Interviewer: One arginine stands out on the target, a LysR family transcriptional regulator from Enterobacteriaceae: it projects from a helix and meets the starting nanobody through packing, a hydrogen bond and a salt bridge.

The target sequence is MSAQDRQTLSLPSLRNLQAFIAVANALSIHQAAEQLNVTPSAVSHQIASLESWMGKKLFIRSGKGVQLTPTGEKYLREVSAAMSAIGRATDQIVKEKDNAVLRVHSSPTFGSSCL

The starting nanobody is QVQLVESGGGLVQAGGSLRLSCAASGRTSSIKAMGWFRQAQGKEREFVATIRLSGGSTYYTNSVKGRFTISRDDATNTVYLQMNSLKPEDTAIYYCAASEIDFFPGLPRDVLYDYWGQGTQVTVSS

Modelled complex:
């Protein structure tokens, strides 16, 4: 089994996606590292690992800082939307009551729907 | 489906204040965040501020922190940018933008926004 087969079976690492989003929003490895409470070298490694896994460059590094490639901009939009959807789904489950079936058998006021 | 209309731009002396407004109309129930970008002549458009419509959390670019305040009228789909202590460097076309993405701590990249206004000119004279 090749490494390519393993790469097509699952999502990229969540840690690497979070590093990607943090760097893309800040356009700075250093600021992303502060936000994530890790070292700048760890963030750089996570970005390089993600780019290697995808076979695509997401950032351009120059003497003037970090910029997104066109592929990186598209990816930022798509993963940010996906993470938002996951967050909302999680929030809905966390906010649900464990006893949602409480008080279901007593509804004498249904007869008042003659309105 | 969403239309954004900015107002409140104009000419002001350095140290002065302006308040920008952005009214959203149309299919606004899908909007999760609204924000402001600006573009100075000859420069790329840059992020200024965003407000999350659920809960009202805000996020600012560093150059405007402490001077600009983004806010929302809870009863309307109207967002404001109060700009105080204005500098000549704040001169730009200011754009309102809206996003269907509910992702925090903010949405500082223009690719994250789905709807854009026409822009309003702010000119700060020295």
């Amino acid at each position: 089994m090749s490494a390519q087969d393993r790469q097509t079976l699952s999502l990229p690492s969540l840690r690497n996606l979070q590093a990607f989003i943090a760097v893309a929003n800040a356009l700075s490895i250093h600021q992303a590292a502060e936000q994530l409470n890790v070292t700048p070298s760890a963030v750089s490694h996570q970005i390089a690992s993600l780019e290697s896994w995808m076979g695509k460059k997401l950032f351009i590094r120059s003497g003037k800082g970090v910029q997104l490639t066109p592929t990186g901009e598209k990816y930022l939009r798509e993963v940010s939307a996906a993470m938002s959807a996951i967050g909302r789904a999680t929030d809905q489950i966390v906010k649900e009551k464990d006893n949602a079936v409480l008080r279901v058998h007593s509804s004498p006021t249904f007869g008042s729907s003659c309105l | 489906q969403v239309q954004l209309v900015e107002s409140g731009g104009g000419l002001v002396q350095a140290g002065g204040s302006l308040r920008l407004s952005c009214a959203a109309s149309g299919r606004t129930s899908s909007i999760k965040a609204m924000g402001w970008f600006r573009q100075a002549q000859g420069k790329e458009r840059e992020f200024v501020a965003t407000i999350r419509l659920s809960g009202g959390s805000t996020y600012y670019t560093n150059s405007v922190k402490g001077r600009f305040t983004i806010s929302r009228d809870d009863a309307t789909n109207t967002v404001y940018l109060q700009m105080n202590s204005l500098k000549p460097e704040d001169t730009a076309i200011y754009y309102c933008a809206a996003s269907e993405i509910d992702f925090f701590p903010g949405l500082p990249r223009d690719v994250l926004y789905d709807y854009w206004g026409q822009g309003t000119q702010v000119t700060v004279s020295s």

What else does the interface involve?

Designer: All structures and outcomes here are computed, and none is measured. Numbering is sequential along each chain, not by an antibody scheme. That arginine is Arg77, met by Ile101, Leu112 and Asp114 of the binder's CDR3. The same loop reaches a second helical stretch around the target's Ile21 and Asn25.

Interviewer: What does Arg109Lys do in CDR3?

Designer: It scores far below the start. Arg109 lies against the target's Ala24, Asn25, Leu27 and Leu76, whereas the lysine mutant cannot be placed reliably. Positive charge alone seems insufficient; arginine's reach and flat guanidinium group may matter.

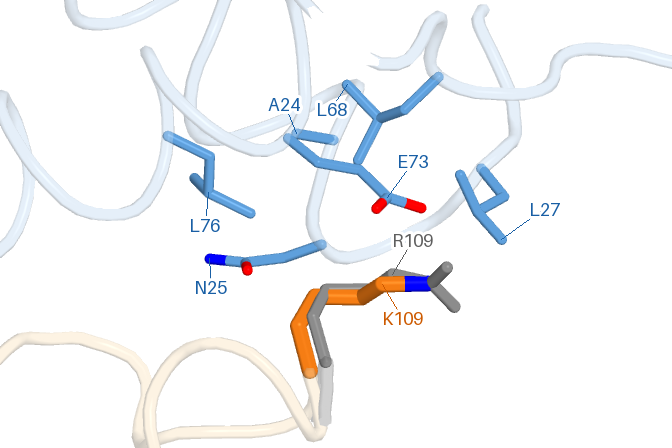
Arg109Lys near the target's Asn25, Glu73 and Leu76, with the old side chain gray, the new one orange and target residues blue. Throughout, dashed lines are the polar contacts of just the one model drawn; the text goes by what most predictions agree on, which may be fewer bonds.

Interviewer: And Lys32Tyr, in CDR1?

Designer: This is predicted to bind better and becomes the working design. Lysine only grazes the target's Arg88, while tyrosine rests against it, plausibly because an aromatic ring suits arginine better than another positive charge does. The binder's Arg109 also gains a salt bridge to the target's Glu73, though it leaves Leu27.

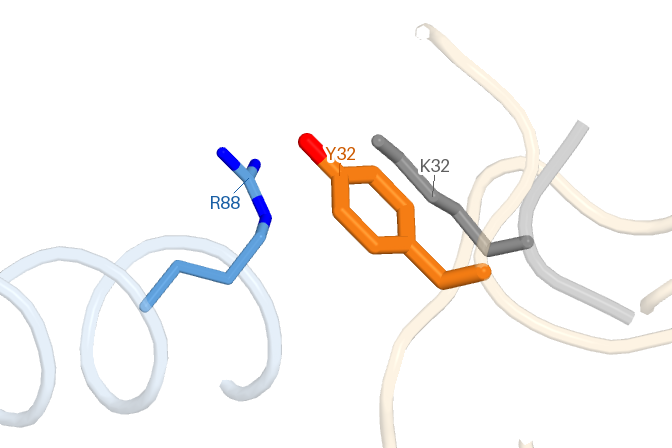
Lys32Tyr beside the target's Arg88.

Interviewer: How about Ser54Asp together with Arg109Leu?

Designer: The pair scores far below the working design, with no dependable binding mode. Ser54, in CDR2, has no lasting target contact, while leucine at 109 cannot form the salt bridge to Glu73. That makes Arg109Leu the likelier cause, but the effects aren't separated.

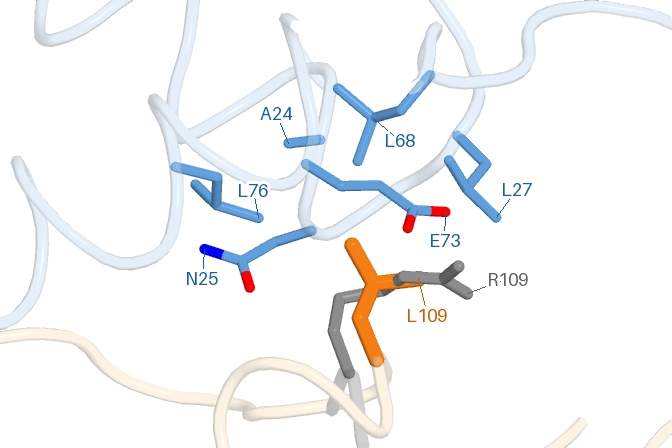
Arg109Leu near the target's Asn25, Glu73 and Leu76.

Interviewer: What happens with Ile31Leu in CDR1?

Designer: Predicted binding is worse. Neither side chain stays in touch with the target, and the binder's Arg109 even gains contact with Ala24, so the contacts don't explain it.

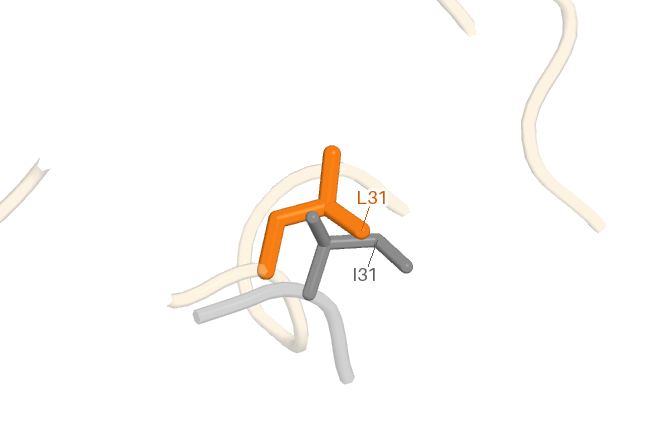
Ile31Leu, with no target residue close enough to draw.

Interviewer: And Ile101Gln in CDR3?

Designer: That mutant scores far below the working design. Ile101 sits against Arg77, Ser80 and Ala81 on the target helix; with glutamine, the model settles on no clear arrangement. A polar amide may fit this patch poorly.

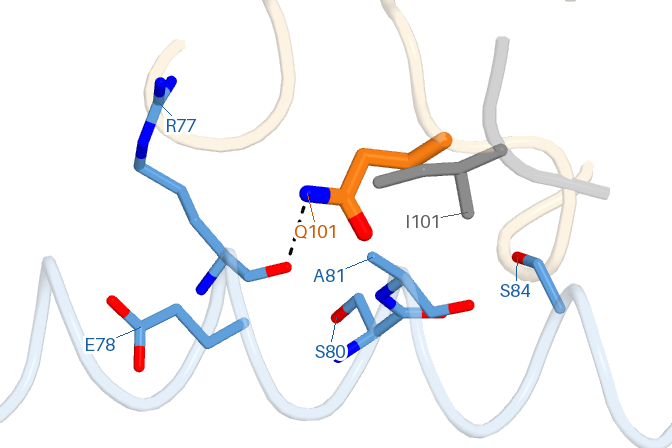
Ile101Gln facing the target's Arg77, Ser80 and Ala81.

Interviewer: What about Tyr32Asp?

Designer: It is predicted to bind worse. Aspartate forms a salt bridge with the target's Arg88, and the binder's Arg109 regains Leu27, but the ring's packing is gone. Tyrosine outscores both charged residues tried here, suggesting that covering Arg88 matters more than pairing with its charge.

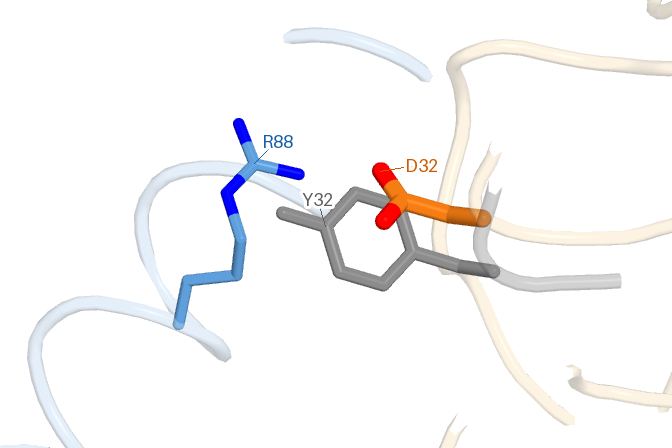
Tyr32Asp beside the target's Arg88.

Interviewer: How does Val111Tyr fare in CDR3?

Designer: It scores far below the working design. Valine just brushes the target's Glu73, Leu76 and Arg77, and with tyrosine the placement becomes uncertain. There may be too little room for a ring.

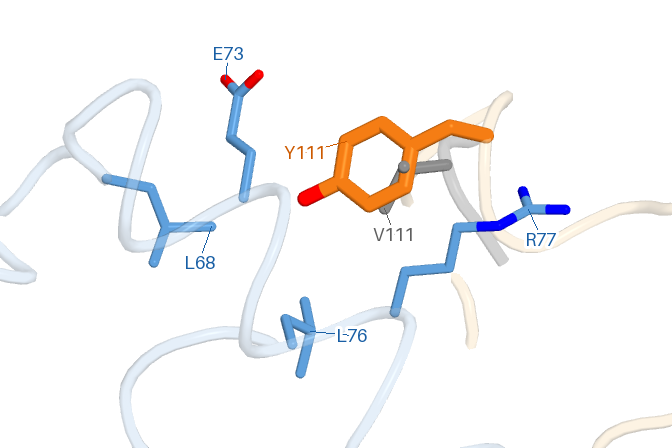
Val111Tyr near the target's Glu73, Leu76 and Arg77.

Interviewer: And Pro105Thr with Leu112Asp, in the same loop?

Designer: Together they are predicted to bind far worse, and no trustworthy complex emerges. Pro105 rests on the target's Gln35, and Leu112 has a backbone hydrogen bond to Arg77. Losing proline could loosen the loop, and aspartate brings charge near the target's hydrophobic Leu76. Either could be responsible.

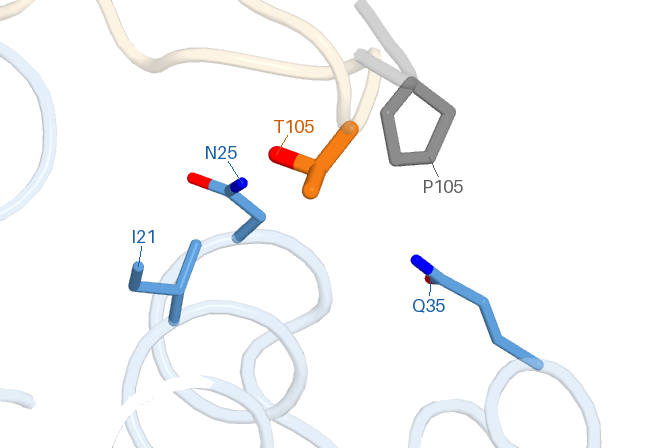
Pro105Thr, laid onto the earlier design's pose, near the target's Ile21, Asn25 and Gln35.

Interviewer: What does Pro108Phe do?

Designer: It scores above the working design and takes its place. Proline already lies against the target's Asn25; phenylalanine keeps that contact and adds a backbone hydrogen bond. Elsewhere in CDR3, Leu107 gains its own backbone bond to Asn25, Arg109 picks up Ala24, and Leu112 packs against Arg77. Removing proline frees a backbone NH and lets the loop adjust, which may explain the closer fit.

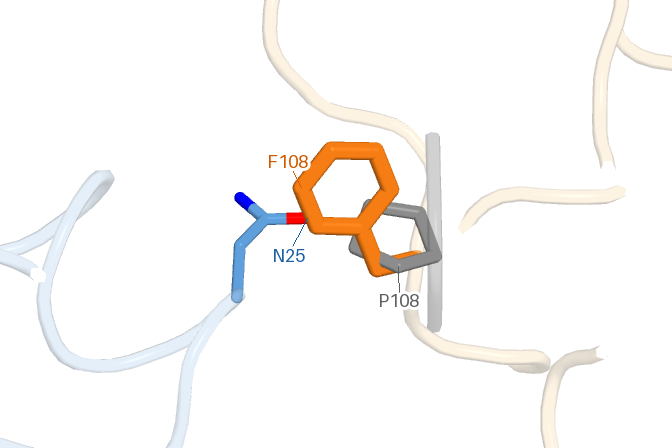
Pro108Phe beside the target's Asn25.

Interviewer: And Leu112Ile?

Designer: Binding is predicted to be far worse. Isoleucine keeps the contact with the target's Leu76 and the backbone bond to Arg77, but no longer packs against that arginine. The binder's residues 107 and 108 lose their bonds to Asn25, while Pro105 leaves Gln35 to bond with Asn25 and Phe103 gains Ser80. Branching nearer the backbone may reshape the loop.

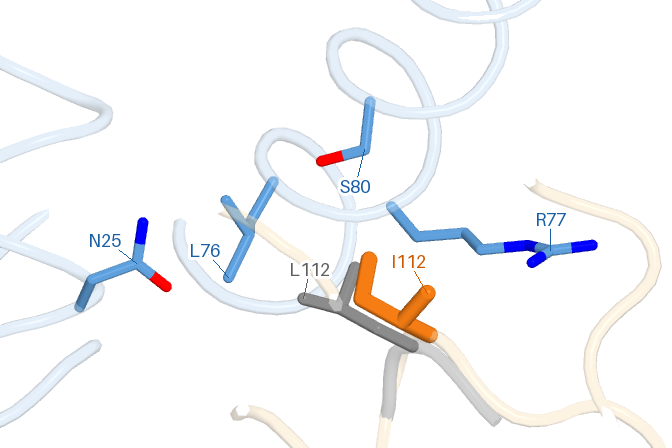
Leu112Ile near the target's Leu76, Arg77 and Asn25.

Interviewer: How about Asp102Glu, also in CDR3?

Designer: It scores far below the working design. The backbone bond to the target's Ser84 survives, but packing against Arg88 goes, and the longer side chain approaches the target's Asp91, where like charges probably repel. The binder's Ile101 loses Ala81 and Leu107 loses its Asn25 bond, although Gly106 gains one and Val111 now meets Arg77.

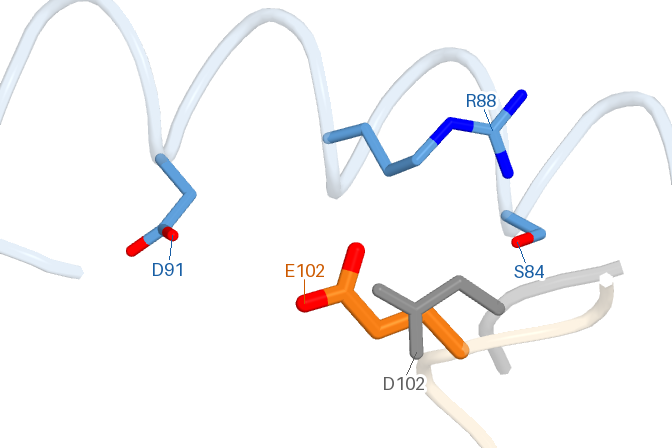
Asp102Glu near the target's Ser84, Arg88 and Asp91.

Interviewer: And Ile101Val?

Designer: This mutant is predicted to bind far worse. Isoleucine's contacts with the target's Arg77, Ser80 and Ala81 give way to an unresolved placement. Valine is hydrophobic but one carbon smaller, so together with the glutamine result it suggests that size and shape count alongside nonpolar character.

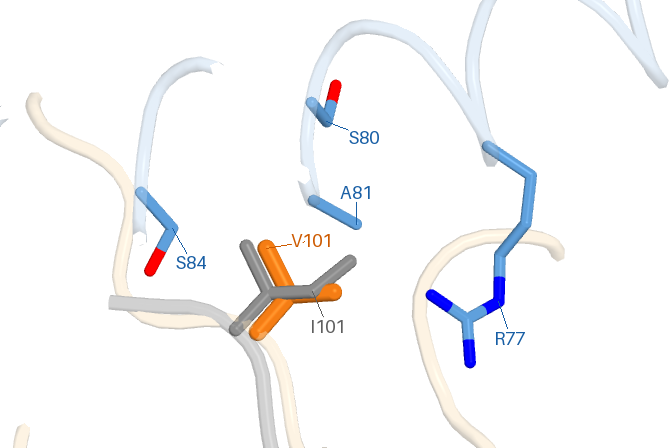
Ile101Val facing the target's Arg77, Ser80 and Ala81.

Interviewer: What about Leu112Met with Tyr113His?

Designer: They score far below the working design, leaving the binder's position in doubt. Leu112 lies against the target's Leu76 and Arg77, which Tyr113 only skims. A need for leucine's shape would fit every mutant at 112, but histidine may contribute here.

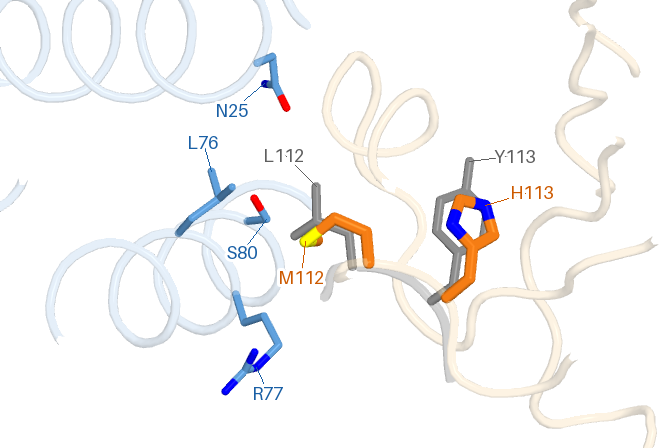
Leu112Met and Tyr113His near the target's Leu76, Arg77 and Ser80.

Interviewer: And Leu107Gly?

Designer: It is predicted to bind worse. Glycine keeps the backbone bond to the target's Asn25, but the binder shifts: Phe103 loses the target's Ile21 and Met83, and Leu112 stops packing against Arg77. The leucine side chain may brace the loop, which glycine would leave more flexible.

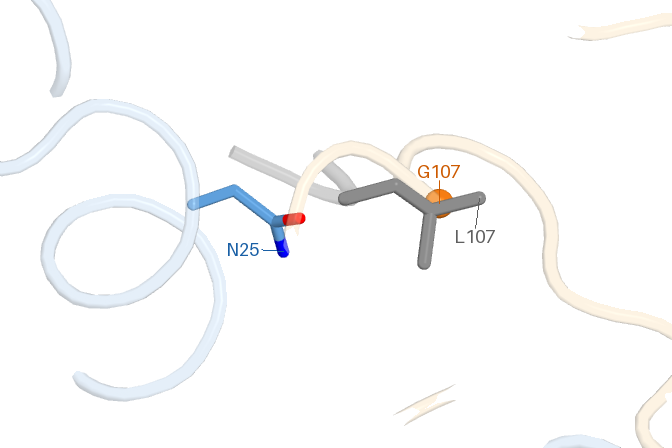
Leu107Gly beside the target's Asn25.

Interviewer: How do Phe108Tyr and Asp110Pro fare together?

Designer: They score above the working design, and both are kept. Tyrosine preserves the packing and backbone bond with the target's Asn25, position 110 makes no sustained contact either way, and the binder's Phe103 gains Ser84. Proline might stiffen the loop, but neither substitution can be credited alone.

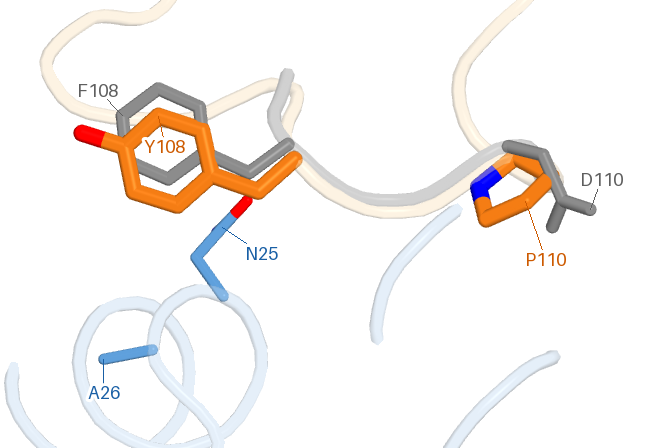
Phe108Tyr and Asp110Pro near the target's Asn25 and Ala26.

Interviewer: Which design is best overall?

Designer: That one, carrying Lys32Tyr, Pro108Tyr and Asp110Pro relative to the start. It is predicted to bind far better than the starting nanobody, and its interface is modelled with confidence.

Its sequence is QVQLVESGGGLVQAGGSLRLSCAASGRTSSIYAMGWFRQAQGKEREFVATIRLSGGSTYYTNSVKGRFTISRDDATNTVYLQMNSLKPEDTAIYYCAASEIDFFPGLYRPVLYDYWGQGTQVTVSS

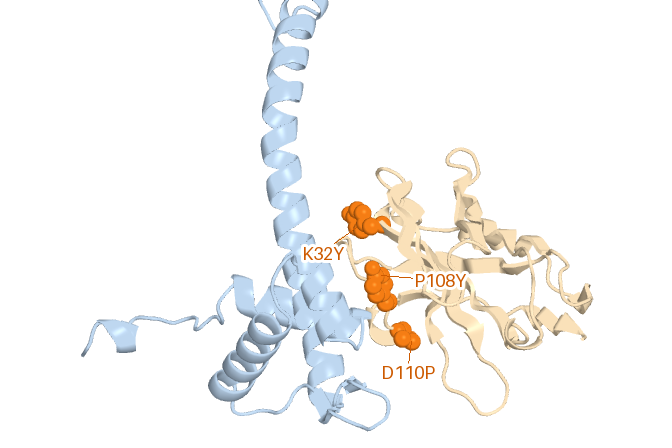
The final complex, with the target pale blue, the binder pale orange and side chains that differ from the start as orange spheres.

Interviewer: So what does this target want from a binder?

Designer: The predictions favor a CDR3 with closely fitted hydrophobic side chains: Ile101 on the target's Ser80 and Ala81, Phe103 on Ile21, Met83 and Ser84, and Leu112 on Leu76 and Arg77. They favor Arg109 for packing and a salt bridge to Glu73, and the short Asp102, whose backbone bonds to Ser84. The target's Asn25 suits backbone bonds from Leu107 and an aromatic residue at 108, while its Arg88 suits tyrosine at binder position 32.

On the binder, they argue against charge at 32, a longer acid at 102, glycine at 107 and a bulky ring at 111. Even conservative substitutions at 101, 109 and 112 are best avoided, since those tried are all predicted to bind far worse.